User: What is the target?

Advisor: It is a PH domain-containing protein from Lactobacillus mulieris, possibly just one domain of it.

User: Here are the sequences.

Target: MRNKLSIENNNLIVEPQGLDKLWSLKNKLVIPLKHIAGATLDNTILFDKKGLRSPGTAALGYYAGSFHLNNEINFYNARKGSDIIVIQLKEEHYNRLILEIDNPRQWIDKLNNI

Starting minibinder: DKAKEEAFVTKVQGMFADFLNDKNLSLKDTHDQIVAEAKKVFSDPALVGEIAIFAGGVLKYLDELRKLQ

The predicted pose of the binder on its target:
Amino acid sequence: MRNKLSIENNNLIVEPQGLDKLWSLKNKLVIPLKHIAGATLDNTILFDKKGLRSPGTAALGYYAGSFHLNNEINFYNARKGSDIIVIQLKEEHYNRLILEIDNPRQWIDKLNNI
Amino acid sequence: DKAKEEAFVTKVQGMFADFLNDKNLSLKDTHDQIVAEAKKVFSDPALVGEIAIFAGGVLKYLDELRKLQ
Repeated sequence: MRNKLSIENNNLIVEPQGLDKLWSLKNKLVIPLKHIAGATLDNTILFDKKGLRSPGTAALGYYAGSFHLNNEINFYNARKGSDIIVIQLKEEHYNRLILEIDNPRQWIDKLNNI
Repeated sequence: DKAKEEAFVTKVQGMFADFLNDKNLSLKDTHDQIVAEAKKVFSDPALVGEIAIFAGGVLKYLDELRKLQ
């Protein structure tokens, strides 16, 4: 498990696991559910252009941290070849969250029906 | 060990914050300390190498920020 997701007090909690906190420079993200516009499964998104990265690294198809493209900031913590959820946000610092998670279809169903 | 990893991450985050906020702290010394801490926690030299490269990149970025005040 690369990211642990949970819902608490009408917030989505995104917690990078282990050293991913270091790589992504985030211990956790707390997103009000009303700021979630939708979620999709996209196992190919890491082949797309990602923009300029704030301090952090990408190695062998793993992407972590904040990426700046077209006046948007997107948070990545995901590896190519994994199951990747894309969470579209509104009224947040991040435009999208690109996350490798367990049980992505269950989370997509949950986040799209709030 | 999950607890050792979390303690390491917290310690390195503190070292980054200290470096940013104290121009007297040396980039080389801070980097050397981070690598030394990583060696205490991780036995895999490839992983320690990845941490060293990452920390070097972060410290170079923070070095530029602390010059700007």

Where is the site?

Advisor: It includes the target's helical residues L19, K21, L22 and W23, strand residue Y62, and loop residues G18, L25, N27, P55 and A59. All structures and binding outcomes here are computed predictions, with nothing measured in an assay.

User: The first round substitutes F8Y and V12I in the binder's helix 1. What happens?

Advisor: Computed binding goes down, so the starting design stays. Binder F8 grazes target L19 and L22, and V12 rests against target L22. The variant has no reliable pose. An added hydroxyl or a bulkier branch may fit poorly against these leucines.

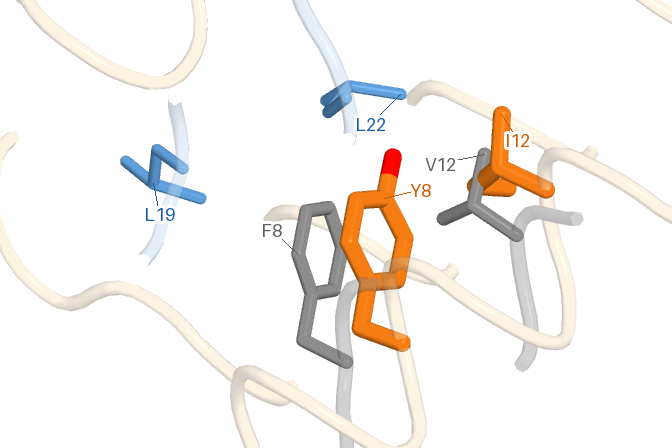
F8Y and V12I near target L19 and L22, with old side chains gray, new ones orange and target residues blue. Dashes in these pictures mark polar contacts in a single prediction; some don't hold up in repeat predictions, and the text doesn't count them.

User: What about L47V and E50P in helix 3?

Advisor: The pair is predicted to be harmful and is dropped. Originally, L47 meets target L19 and E50 skims target W23; afterward, the placement is uncertain. Valine has less reach, and proline may disturb the helix.

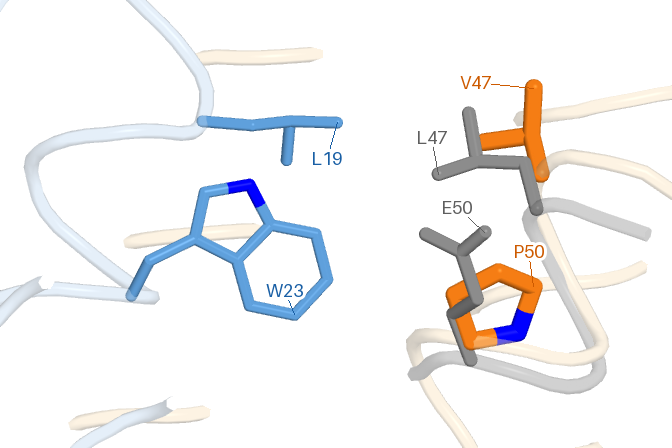
L47V and E50P with target L19 and W23.

User: And D1S at the N-terminus with V9I in helix 1?

Advisor: Computed binding goes up, and both carry forward. Position 1 has no lasting target contact either way. I9 keeps valine's contacts with target K21 and L22 and also reaches target L19, so extra nonpolar packing is the likelier explanation.

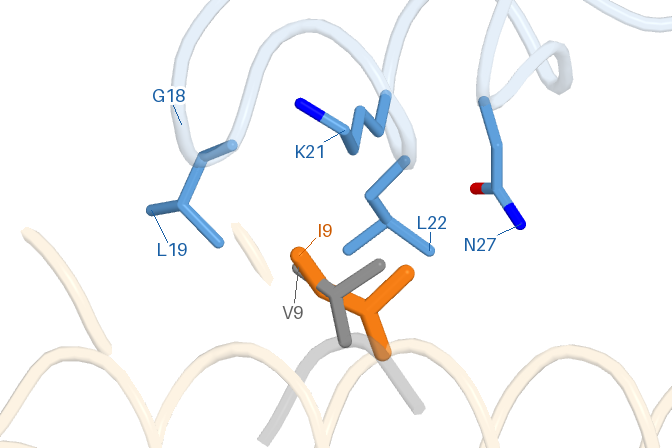
V9I beside target L19, K21 and L22.

User: Next come I9T and, in helix 3, F54K.

Advisor: These are predicted to be helpful, and both join the best design so far. The pose shifts. T9 keeps only target L22, while K54 retains target W23 and trades target L22 and L25 for Y62. Binder F8 and I51 now pack against target L19, which binder L47 leaves, and binder F16 meets target L22.

Lysine's long carbon chain can lie against aromatic rings, although its charge sits near the target's positive R79. The gain may come from the overall repacking.

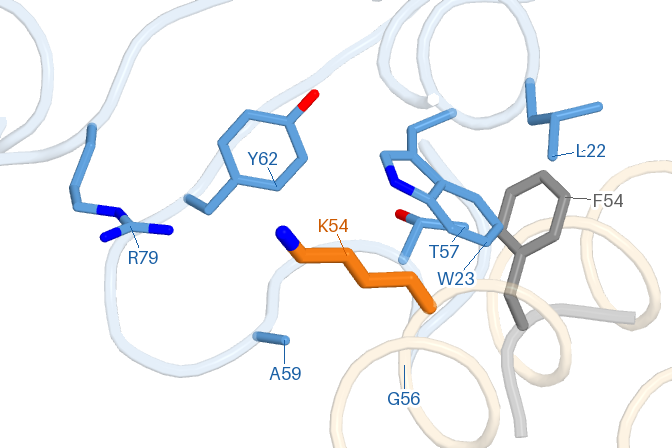
F54K among target L22, W23, Y62 and R79.

User: How do F16Q in helix 1 and Y61K in helix 3 fare?

Advisor: Computed binding falls sharply, and neither is kept. In the best design so far, F16 covers target L22 and Y61 lies against target R53 and S54. The variant finds no dependable pose, perhaps because flexible polar chains cannot replace broad rings.

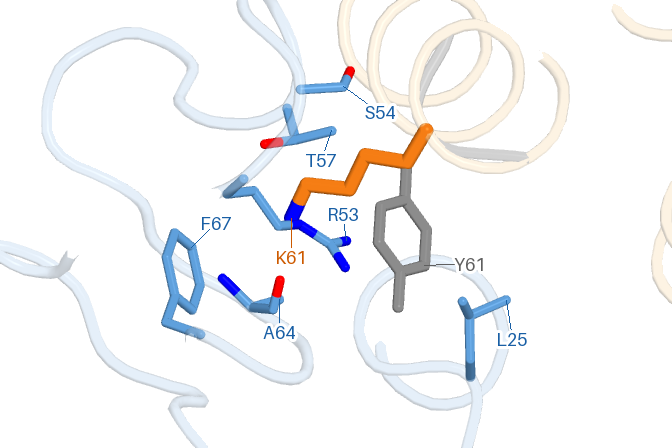
Y61K, overlaid on the earlier pose, near target R53 and S54.

User: What do Q13Y in helix 1 and V58I in helix 3 do?

Advisor: They are predicted to be very harmful and are discarded. Q13 touches target L22 and hydrogen-bonds to target N27; tyrosine packs against target L22 and L25 but loses that bond. I58 keeps valine's contact with target W23 but loses target L25. Binder K54 gains target T57, which apparently cannot compensate.

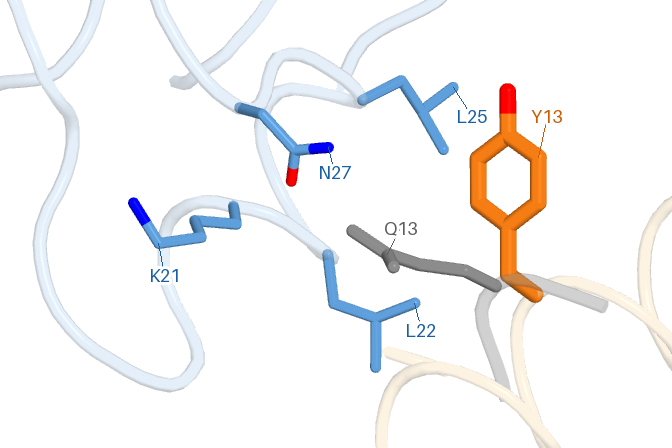
Q13Y with target L22, L25 and N27.

User: Suppose Q13E is paired with K60Q in helix 3.

Advisor: Computed binding drops steeply, so the pair is set aside. K60 has no regular target contact, whereas Q13 bonds to target N27. No credible pose remains. Glutamate keeps glutamine's shape but adds charge and lacks its hydrogen-bond donor, which may matter here.

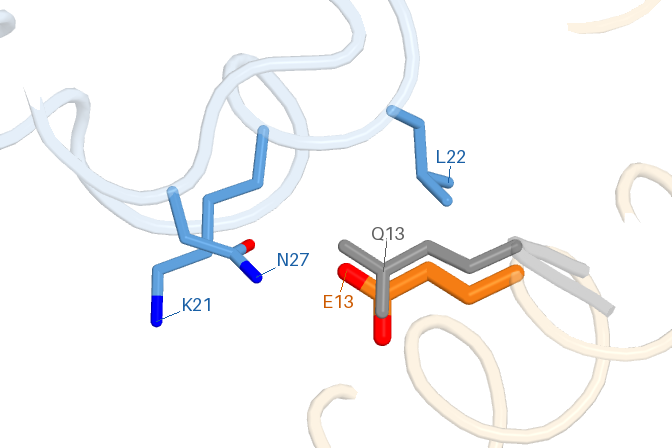
Q13E near target K21, L22 and N27.

User: What follows from L20V in helix 1 and A55L in helix 3?

Advisor: Up goes computed binding, and both substitutions enter the best design so far. Position 20 stays off the interface. Position 55 meets target W23 before and after, but leucine plausibly covers more of the ring than alanine. Binder Y61 loses its contact with target S54.

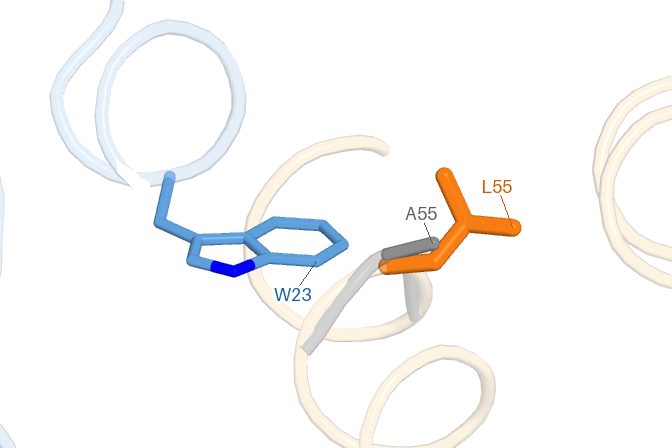
A55L against target W23.

User: Then F8L with L55V?

Advisor: This round is predicted to be harmful, so F8 and L55 remain. L8 only brushes target L19, where phenylalanine packs, and V55 still touches target W23. Both side chains are smaller and probably cover less nonpolar surface.

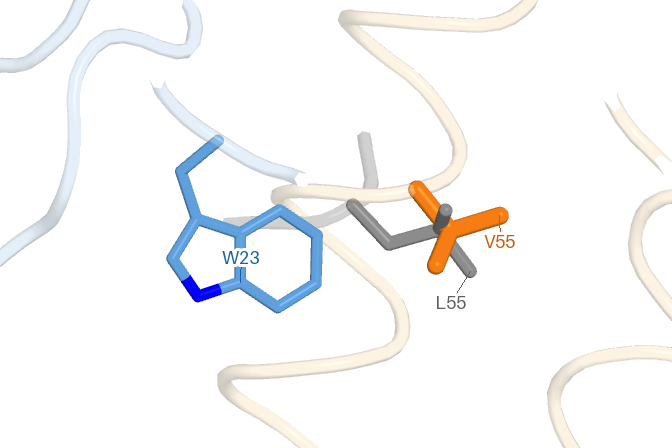
L55V beside target W23.

User: How about Q13N and K54D?

Advisor: Computed binding goes far down, and both are rejected. Q13 bonds to target N27 and K54 lies against target W23 and Y62, but the variant cannot be placed reliably. Asparagine may be too short for that bond. Aspartate could complement target R79, yet lacks lysine's long packing surface.

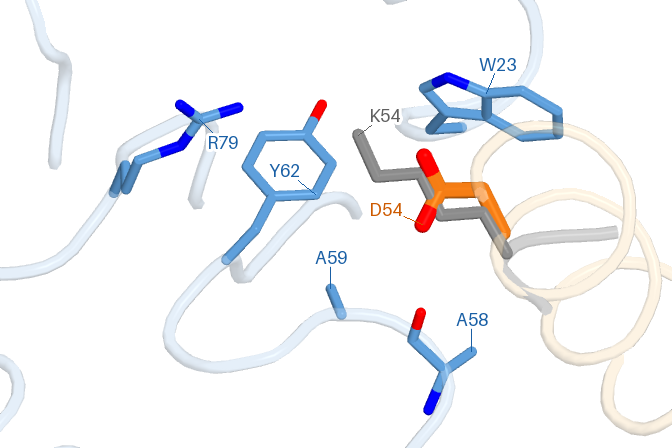
K54D, overlaid on the earlier pose, with target W23, Y62 and R79.

User: What of V58E and L62A, both in helix 3?

Advisor: The prediction is that they are strongly harmful, and neither stays. V58 nestles against target W23 and L25, while binder L62 grazes that same leucine. With both changed, the pose is unresolved. Burying a charge on this greasy patch is a plausible cost.

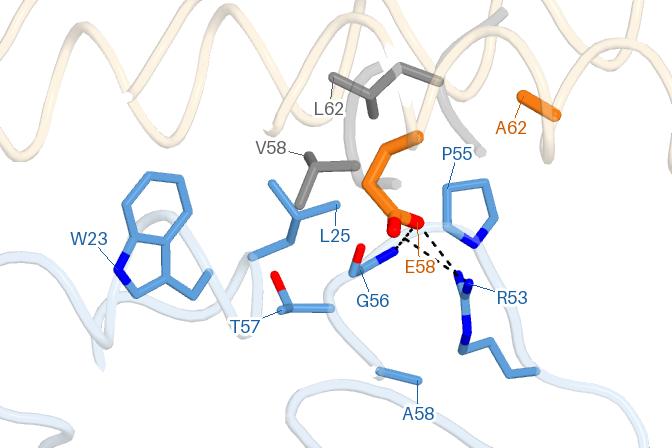
V58E and L62A near target W23 and L25.

User: And T9N with L55W?

Advisor: There is a large fall in computed binding, so the design stays as it is. T9 contacts target L22 and L55 contacts target W23; the variant has no convincing pose. Asparagine lacks threonine's methyl group, and tryptophan may be too bulky.

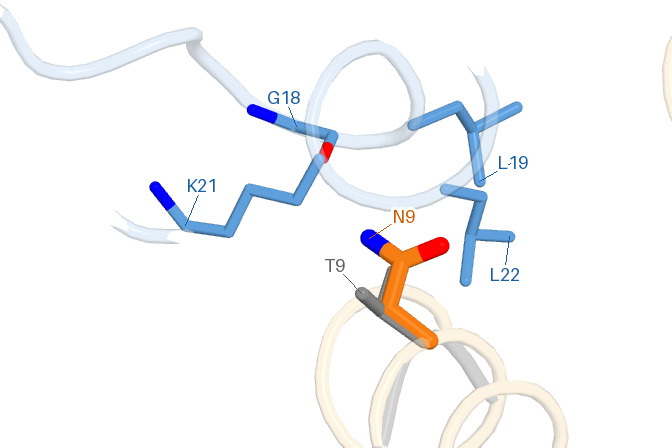
T9N, overlaid on the earlier pose, near target L19, K21 and L22.

User: What if L55F accompanies V58I?

Advisor: That is predicted to be highly harmful and is not adopted. L55 and V58 both press on target W23, with V58 also meeting target L25. Enlarging both leaves no trustworthy pose, which suggests limited room around the tryptophan.

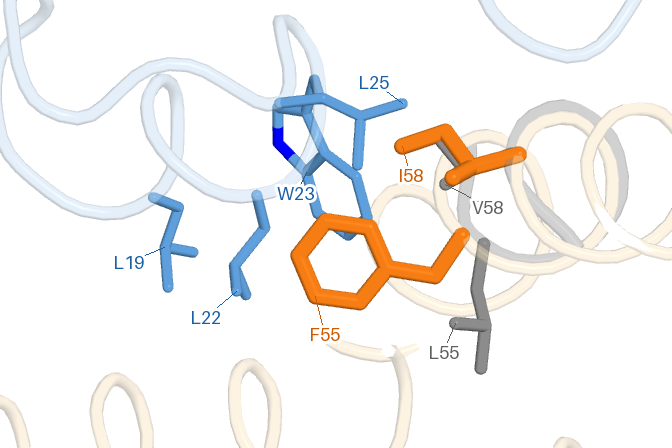
V58I and L55F, overlaid on the earlier pose, with target W23 and L25.

User: How does the binder respond to Q13K and L62K?

Advisor: Computed binding declines greatly, and the pair is dropped. K13 preserves the hydrogen bond to target N27, while K62 loses leucine's faint contact with target L25. Binder F16 and Y61 also leave target L25, and binder F42 leaves target L19.

In exchange, binder Y61 bonds to the backbone of target R53, binder E64 meets target P55, and binder L68 reaches target L25. Keeping the N27 bond seems insufficient when the surrounding packing is rearranged.

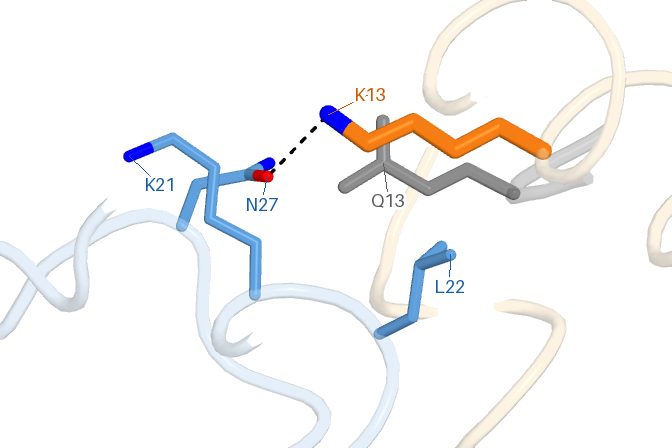
Q13K with target K21, L22 and N27.

User: What about combining V12I and Q13Y?

Advisor: Together they are predicted to be severely harmful, so V12 and Q13 stay. These neighbors respectively pack against target L22 and bond to target N27, and the variant has no clear placement. Crowding or loss of the bond could be responsible.

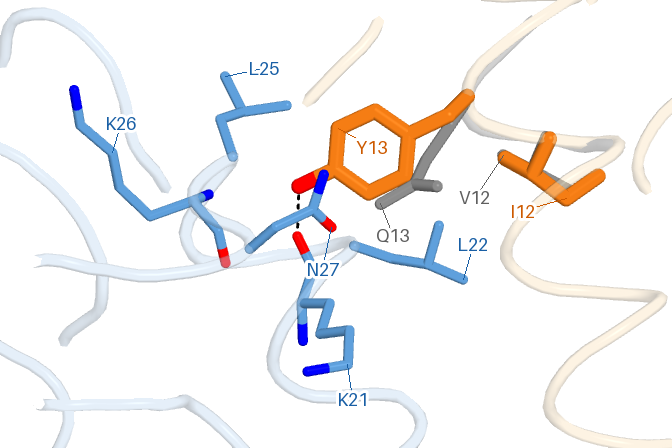
Q13Y and V12I near target L22, L25 and N27.

User: And F8M with G57L in helix 3?

Advisor: Computed binding goes down, and neither carries forward. G57 skims target P55, whereas L57 packs against target T57. M8 only grazes target L19 and L22, so the new contact may not make up for phenylalanine's firmer packing on target L19.

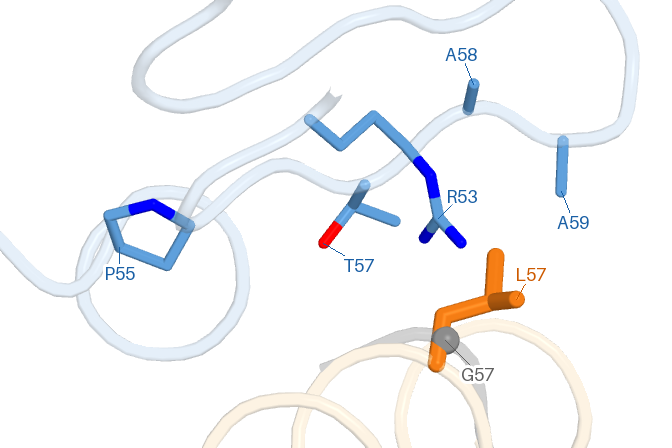
G57L beside target P55 and T57.

User: What happens with L47F and K54M?

Advisor: They are predicted to be very harmful and are left out. F47 reaches target L19, where L47 has no stable contact. M54 keeps lysine's contacts with target W23 and Y62 and adds target T57, while binder L55 gains target L22. These added contacts do not explain the decline.

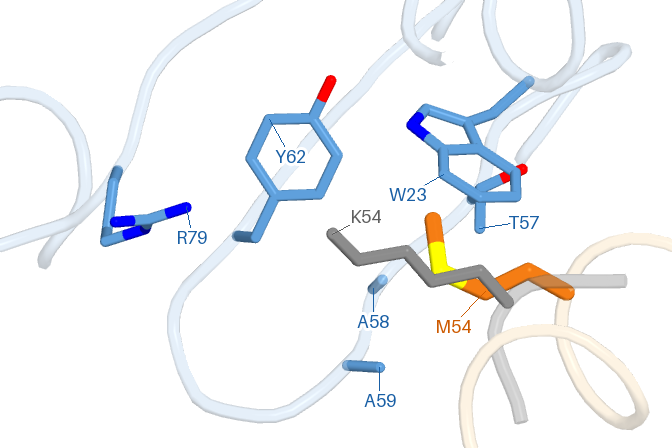
K54M among target W23, T57, Y62 and R79.

User: Which design is best overall?

Advisor: It is the one carrying D1S, V9T (by way of isoleucine), L20V, F54K and A55L. Its computed binding is far above that of the starting design, and its interface is confidently predicted.

Final sequence: SKAKEEAFTTKVQGMFADFVNDKNLSLKDTHDQIVAEAKKVFSDPALVGEIAIKLGGVLKYLDELRKLQ

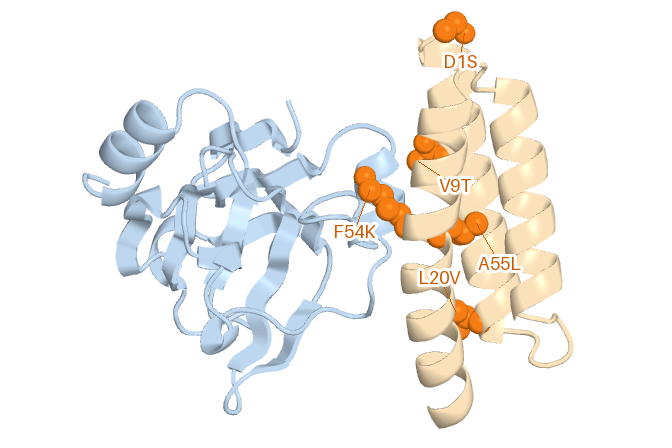
The whole final complex, with the target pale blue, the binder pale orange and side chains that differ from the start as orange spheres.

User: So what does this target want from a binder?

Advisor: The predictions favor close, largely nonpolar packing over the target's L19, L22, W23 and L25. Binder F8, F42 and I51 cover target L19, while the compact T9 and V12 join aromatic F16 on target L22. Medium-sized aliphatic residues I51, L55 and V58 surround target W23, and binder F16, V58 and Y61 cover target L25. The preferred polar residues are glutamine at binder position 13, bonding to target N27, and lysine at 54, lying against target W23 and Y62.

Because substitutions come in pairs, individual effects remain inferences. Still, the predictions disfavor replacing Q13 or K54, giving up the rings at binder positions 8, 16 and 61, and enlarging V12 or V58. They also argue against a charge at binder position 58, and against a shorter or aromatic side chain at 55. Extra contacts alone do not guarantee better computed binding.